Designing an antibody Fv against a cupin domain protein

The target is a cupin domain-containing protein from Bacteroidota. Its site consists largely of loops, flanked by strands and a helical stretch.

Target sequence: MPFIDYNSRTKFKIWDGIYGSVAHSDKATYCHFTIEDGTILPEHSHVHEQWCHVIEGELEFDIAGEKSVLRPGMSAFIPSWAPHSARALTACKVIDCFTPAREDFIELERKAAAEE

Starting Fv: VH: EVQLQQSGAELVKPGASVKLSCTASGFPFIGYYMHWVKQRPEQGLEWIGRILPIVLLTKYDPKFQGKATITADTSSNTAYLQLSSLTSEDTAVYYCAREWSGGYWGQGTTLTVSS VL: DIVLTQSQKFMSTSVGDRVSVTCKASQNIGNYLAWYQQKPGQSPKALIYSANYRQSGVPDRFTGSGSGTDFTLTISNVQSEDLAEYFCQQVYNQLFTFGGGTKLEIK

In silico complex, binder last:
């Protein structure tokens, strides 16, 4: 089915304070995440190129030592393997896209669905 | 502070098995990929495989399928590398590393396989 | 299976010189290449990610370049502390192959 309603999909937590739903193709993972106010995502990196689009709230990113506060209508592009961290200055809603698909998110979603 | 503390040097006989450990502190262990890398004298680095502890998701370089088994214990924040059917080709320094960001590597464990 | 070749195993240079370490991939890997430095008796240290981005804390004299199959780590104004072995790593297919290494000696 080419039409996706994220509200009907399994919700799961990827980090303390970050949760939502995902959808996958062969090449990409799209995520609709809610980030709780004050959440800190510590520095990490991954093979995936990542786009993070802020829909609601203020989200501070540090990408390879460059800091910016993202607001609705702004995006961050995170190159493959670039170290990055984030801090939610308010509660946030974001849409993230990863290429290639996030195998770890597929497994986290499956685990969460089994516990329901 | 992020630390990866590896187990001590091992001297073992050919044909035996060995289990090396890497204990993590200073970060949320279950959420980070843990990698194992082999380094032989006068040779390069070889990636062995990785594990994501929260779901025990593993991946191996095909050259290490059947040789290496990577596990993790989330209660002790420890990743393990088991090597079976040891030969002289397994004599090396073995490193654990937390995903590649920030360059957090353990100090290495020397394994010597000798009769 | 992606093979990375560092054709020079040893290089000798002097403080203040410019030296280039090369790495060739057996297939197009885009910019999915990293560089590592390993000083004697130490664990590897990340220098460059995505072919040409410096890791935090890495001096400006380290520059990564190239894409596709041919990659170069350039060290300008070489310092005595740059005595190390340098490795490339492909991060394209998540099997993380390393090059064979290049040992840099400083006179």
């Amino acid at each position: 089915m080419p039409f996706i309603d994220y509200n009907s999909r399994t919700k799961f937590k990827i980090w303390d304070g970050i949760y939502g739903s995902v959808a996958h193709s062969d090449k990409a993972t799209y995520c609709h995440f809610t980030i709780e106010d004050g959440t800190i995502l510590p520095e990490h990196s991954h093979v995936h190129e990542q786009w993070c689009h802020v829909i609601e709230g203020e989200l501070e990113f540090d990408i390879a030592g460059e800091k910016s506060v993202l607001r609705p209508g702004m995006s961050a592009f995170i190159p493959s393997w670039a170290p990055h961290s984030a801090r939610a200055l308010t509660a946030c809603k974001v849409i993230d896209c990863f290429t290639p698909a996030r195998e770890d998110f597929i497994e986290l979603e499956r685990k969460a669905a089994a516990e329901e | 502070e992020v630390q990866l503390q590896q187990s001590g040097a091992e001297l073992v006989k050919p044909g035996a098995s060995v289990k090396l450990s890497c204990t993590a502190s200073g970060f949320p262990f279950i959420g980070y990929y843990m990698h194992w890398v082999k380094q032989r004298p006068e040779q390069g680095l070889e990636w062995i495989g990785r594990i994501l502890p929260i779901v025990l998701l593993t991946k191996y370089d095909p050259k290490f399928q059947g040789k290496a088994t990577i596990t993790a214990d989330t209660s002790s924040n420890t990743a393990y590398l088991q090597l079976s059917s040891l030969t002289s080709e397994d004599t090396a320094v073995y490193y654990c590393a937390r995903e590649w960001s920030g360059g957090y590597w353990g100090q290495g464990t020397t394994l010597t396989v000798s009769s | 299976d992606i093979v990375l070749t560092q054709s020079q195993k040893f290089m000798s240079t002097s403080v203040g010189d410019r030296v280039s370490v090369t790495c060739k991939a057996s297939q197009n890997i885009g910019n999915y290449l990293a560089w590592y430095q390993q000083k004697p008796g130490q664990s590897p240290k990340a220098l460059i990610y995505s072919a040409n981005y410096r890791q935090s804390g890495v001096p400006d004299r380290f520059t990564g370049s190239g894409s596709g199959t041919d990659f170069t780590l350039t060290i300008s104004n070489v310092q005595s502390e740059d005595l190390a072995e340098y490795f490339c790593q492909q991060v394209y297919n998540q099997l993380f192959t390393f090059g064979g290494g290049t040992k840099l000696e400083i006179k």

Every structure and binding effect described here is a computed prediction, with no measurement behind it. Numbering runs sequentially along each chain. Antibody residues carry the prefix VH or VL, and unprefixed residues belong to the target.

Initially, VH CDR-H3 meets H44, S45 and W81, CDR-H2 lies against E103, D104, E107 and L108, and VL contacts S80 through P83. Each mutant is built from the best design so far, called the template, and compared with it.

1. VH L57F, VH E99P and VL Y49R together decrease predicted affinity. The mutant cannot be placed reliably, so its contacts are unknown. Proline cannot reproduce the side-chain hydrogen bond from VH E99 to S45, and arginine may replace VL Y49 poorly against W81, A82 and P83. The template stays.

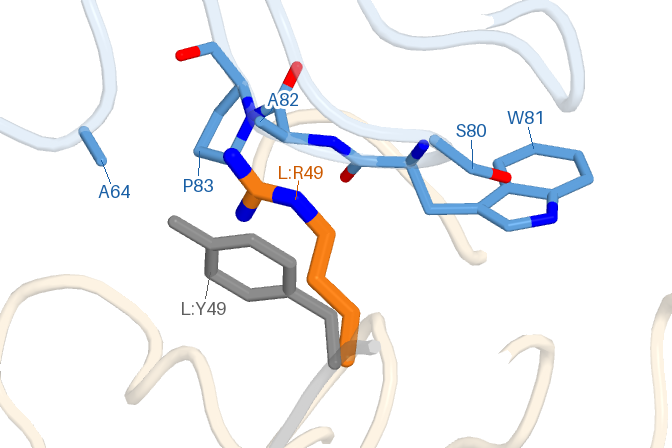
VL Y49R superimposed on the template's pose near W81, A82 and P83, with the old side chain gray, the new one orange and target residues blue. Here and below, any dashes link polar atoms that lie close in one sampled model; some don't hold up in repeat predictions, and the text doesn't count them.

2. With VH W100Y and VH G103L, both in CDR-H3, predicted affinity increases. The tryptophan packed on W81, whereas the tyrosine lies against H44 and hydrogen-bonds to E43, an acceptor suited to its hydroxyl. VH E99 now engages W81. VH L103 makes no stable contact, so any contribution is probably indirect. Both mutations enter the template.

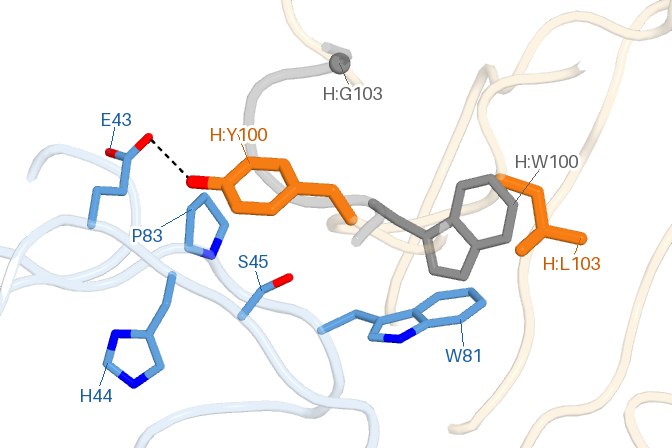
VH W100Y and VH G103L near E43, H44 and W81.

3. Combining VH V55I, VH E99L and VH Y100K is predicted to weaken binding greatly. No dependable pose emerges. The mutations remove the groups through which VH E99 bonds to W81 and VH Y100 to E43, a plausible cause of the loss. None is kept.

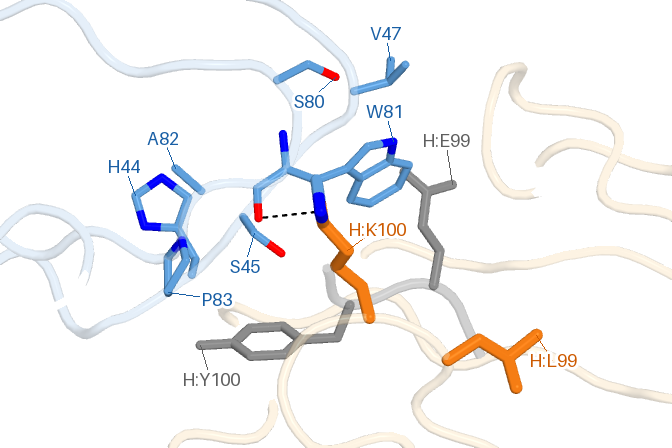
VH Y100K and VH E99L near H44, S45 and W81.

4. VH G31M, VH L52S and VH S101G are predicted to strengthen binding. Methionine gives CDR-H1 a flexible, nonpolar reach onto W15, L41 and H44, where glycine had no steady contact. VH G101 lacks the serine hydroxyl but bonds through its main chain to S45 and the W81 backbone. VH S52, like the leucine, only grazes D104, while VH Y33 gains a hydrogen bond there. All three are carried forward.

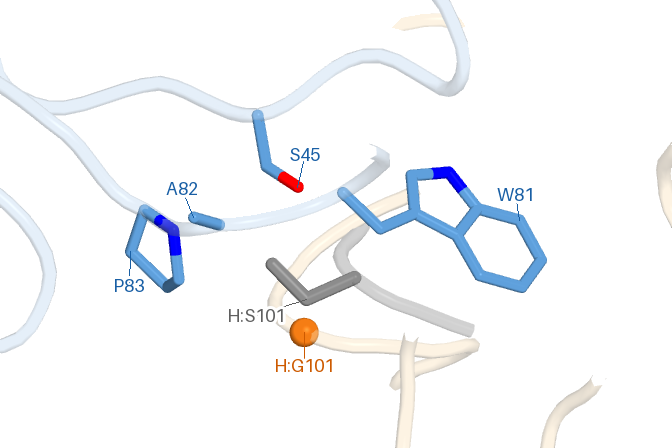
VH S101G beside S45 and W81.

5. For VH Y33I, VL Y32I and VL Y49I, predicted affinity decreases sharply. VH I33 loses the hydrogen bond to D104. VL I32 loses the bond to the T99 backbone and most packing on V47, E49 and S80, while VL I49 keeps W81 but leaves A82 and P83. Isoleucine, shorter and without a hydroxyl, seems unable to cover these surfaces. The tyrosines remain.

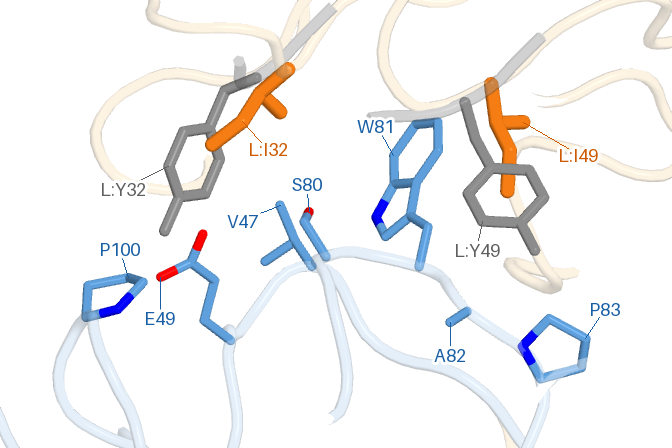
VL Y32I and VL Y49I near V47, E49, S80 and W81.

6. The mutant with VH I54L, VL L33F and VL V91A shows an increase in predicted affinity. VH L54 adds packing on D104 to that on L108, perhaps because leucine branches farther from the backbone. In CDR-L3, VL A91 gives up V47 but still meets W81. VL position 33 has no lasting target contact before or after. This mutant becomes the template.

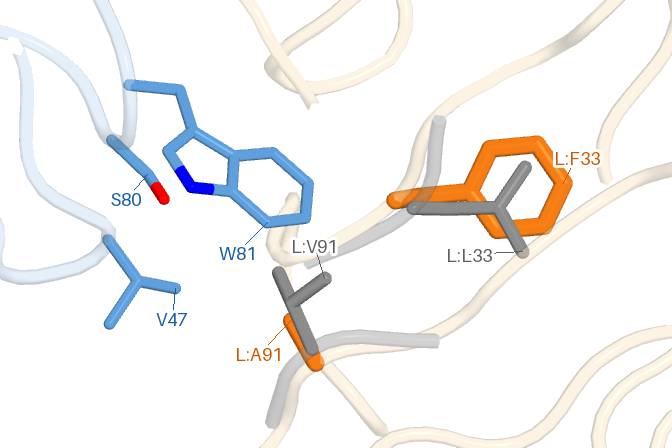
VL V91A and VL L33F near V47, S80 and W81.

7. VH L54V with VH G102W causes a large decrease in predicted affinity. The pose becomes uncertain. Valine may fall short of D104 and L108, and tryptophan may crowd CDR-H3 where glycine only brushed W81. Both are discarded.

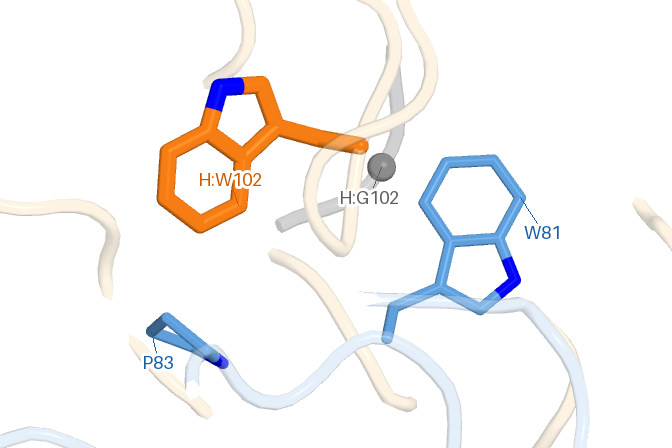
VH G102W near W81 and P83.

8. Introducing VH G101H and VL Y53R is predicted to weaken binding substantially. Histidine packs on P83, but the main-chain bonds to S45 and W81 disappear, suggesting that its ring displaces the loop. VL R53 contacts P79, as the tyrosine did. The template is unchanged.

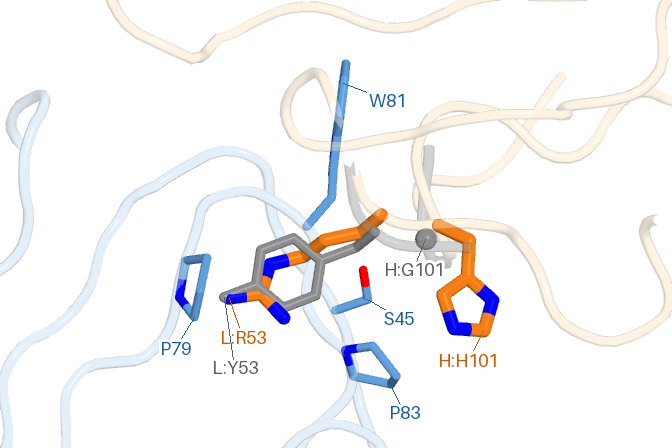
VH G101H and VL Y53R near S45, P79, W81 and P83.

9. Predicted affinity decreases steeply with VH Y32F, VH L54S and VH G102N. Phenylalanine stays on H44 but has no hydroxyl for the E43 backbone, and the small serine leaves D104 and L108. These losses apparently outweigh new packing of VH N102 on W81 and a salt bridge from VH K59 to E103. The mutant is dropped.

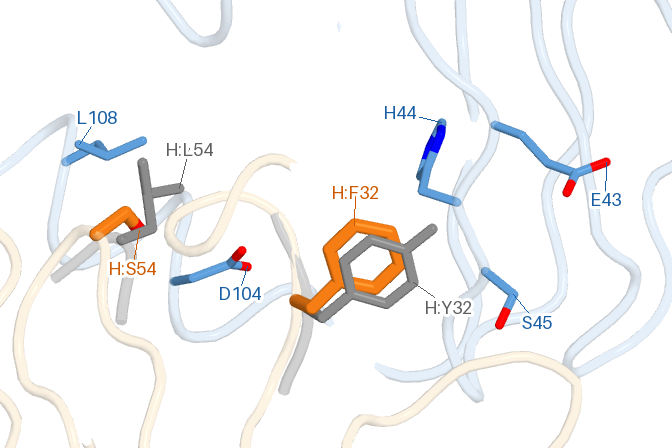
VH Y32F and VH L54S near E43, H44, D104 and L108.

10. VH L57M, VH Y100E and VH G102A are predicted to weaken binding markedly. VH Y100 bonded to E43 and packed on E43 and P83; glutamate merely skims S45, and its charge is probably unwelcome near E43. VH M57 extends to E107 and VH A102 packs on W81, but neither mutation is retained, nor is the glutamate.

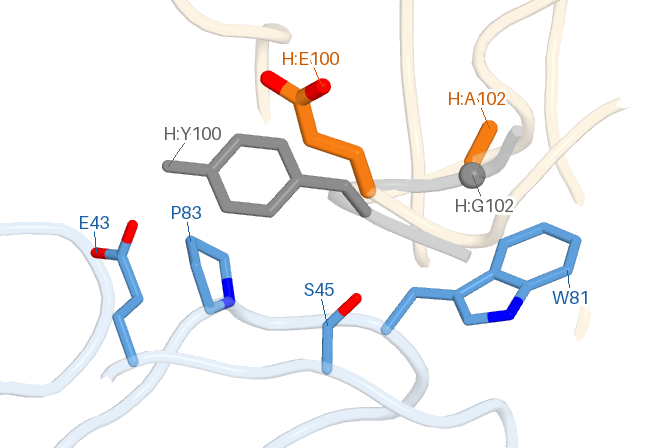
VH Y100E and VH G102A near E43, S45, W81 and P83.

11. With VH L57Y, VL Y32S and VL Y49F, predicted affinity decreases. VL F49 preserves the packing on W81, A82 and P83, and VH Y57 adds a hydrogen bond to E103 and packing on D104 and E107. The likelier liabilities are VL S32, too short to reach E49, S80 or T99, and the loss of the salt bridge between VH R50 and E103. The template stands.

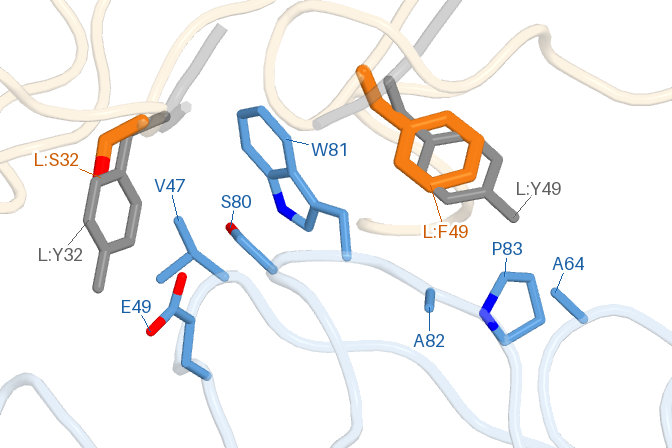
VL Y49F and VL Y32S near E49, S80, W81 and P83.

12. The combination VH G102P, VL Y32H and VL Y53A is predicted to weaken binding. Histidine contacts the target only lightly and misses the T99 backbone, while alanine no longer reaches P79. Proline packs on W81, but neighboring VH G101 loses its backbone bond to that residue, possibly because the loop stiffens. None is adopted.

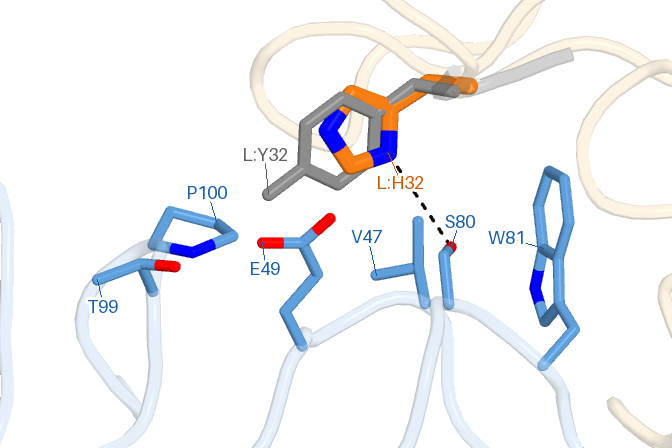
VL Y32H near V47, E49, S80 and T99.

13. VH Y33L and VL A91V decrease predicted affinity. Leucine loses the tyrosine's light contact with H48 and D104, while valine regains V47 alongside W81. The contacts explain this poorly, although the direction agrees with mutant 6, where alanine was part of a predicted gain. The template is retained.

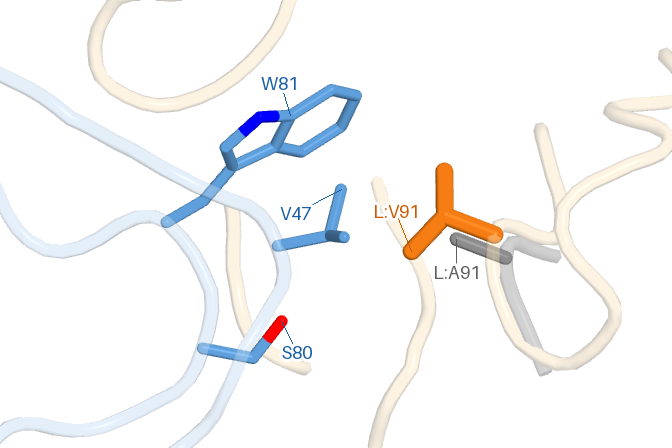
VL A91V near V47, S80 and W81.

14. VL N52S, VL Q55N and VL Q94E increase predicted affinity. Neither CDR-L2 position holds a steady target contact, before or after. VL E94 packs on V47 where glutamine met P100, and it brings a like charge near E103, normally a penalty. The benefit may be indirect, since VH Y33 now packs on H46 and H48 and bonds to R102, though similar contacts arose in mutants 8 and 11. All three join the template.

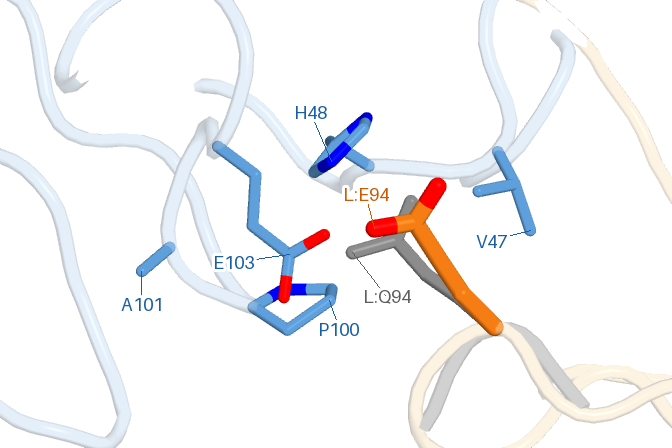
VL Q94E near V47, P100 and E103.

15. Together, VH Y33L, VH G101A and VL S50F are predicted to weaken binding greatly. Leucine forfeits the packing on H46 and H48 and the hydrogen bonds to R102 and D104. VH A101 keeps the main-chain bonds and adds P83, and VL F50 spreads from S80 onto F77 and P79. However, VH S52 loses its bond to D104, and VL Y32 its bond to the T99 backbone. Added packing seems not to repay these polar losses, and the template stays.

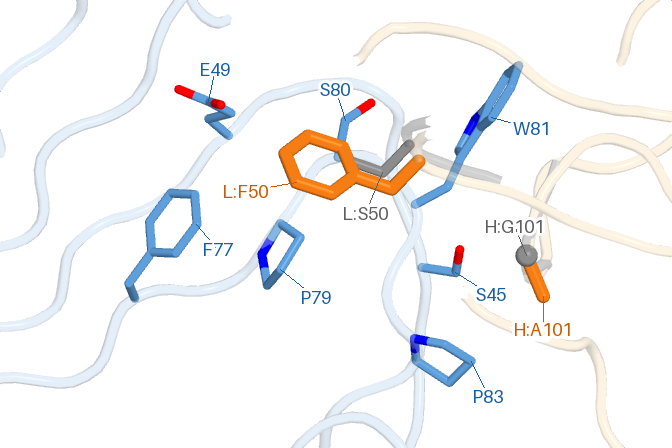
VH G101A and VL S50F near S45, F77, P79, S80 and P83.

The best design is mutant 14, which also carries the mutations of mutants 2, 4 and 6. Its interface is modelled with confidence, and its predicted affinity is far above that of the starting Fv.

Final Fv: VH: EVQLQQSGAELVKPGASVKLSCTASGFPFIMYYMHWVKQRPEQGLEWIGRISPLVLLTKYDPKFQGKATITADTSSNTAYLQLSSLTSEDTAVYYCAREYGGLYWGQGTTLTVSS VL: DIVLTQSQKFMSTSVGDRVSVTCKASQNIGNYFAWYQQKPGQSPKALIYSASYRNSGVPDRFTGSGSGTDFTLTISNVQSEDLAEYFCQQAYNELFTFGGGTKLEIK

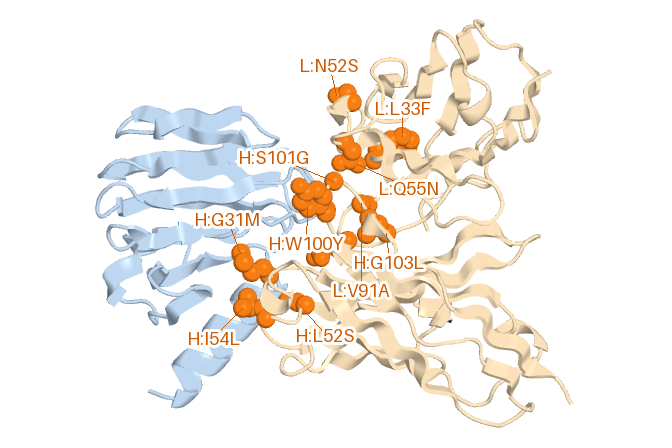
The final complex, with the target pale blue, the Fv pale orange and side chains that differ from the start as orange spheres.

Because the mutations came in groups, individual preferences remain inferences. The predictions favor enclosing W81 with VH E99, VL A34, VL A91, VL F96 and an aromatic ring at VL 49, while glycine at VH 101 lets the main chain bond to S45 and W81. They favor tyrosines where packing and hydrogen bonding coincide: VH 32 and VH 100 at E43, VH 33 between H46, H48, R102 and D104, and VL 32 between E49, S80 and T99. Methionine at VH 31 suits the patch around W15 and L41. Along the helix, leucine at VH 54 covers F105 and L108, while VH R50 and VH S52 partner the acidic E103 and D104.

The changes to avoid, on these predictions, are replacing those four tyrosines, shortening VH 54, placing a charge at VH 100, removing VH E99, and substituting the glycines at VH 101 and VH 102. Extra packing is a poor guide when it comes at the cost of established hydrogen bonds.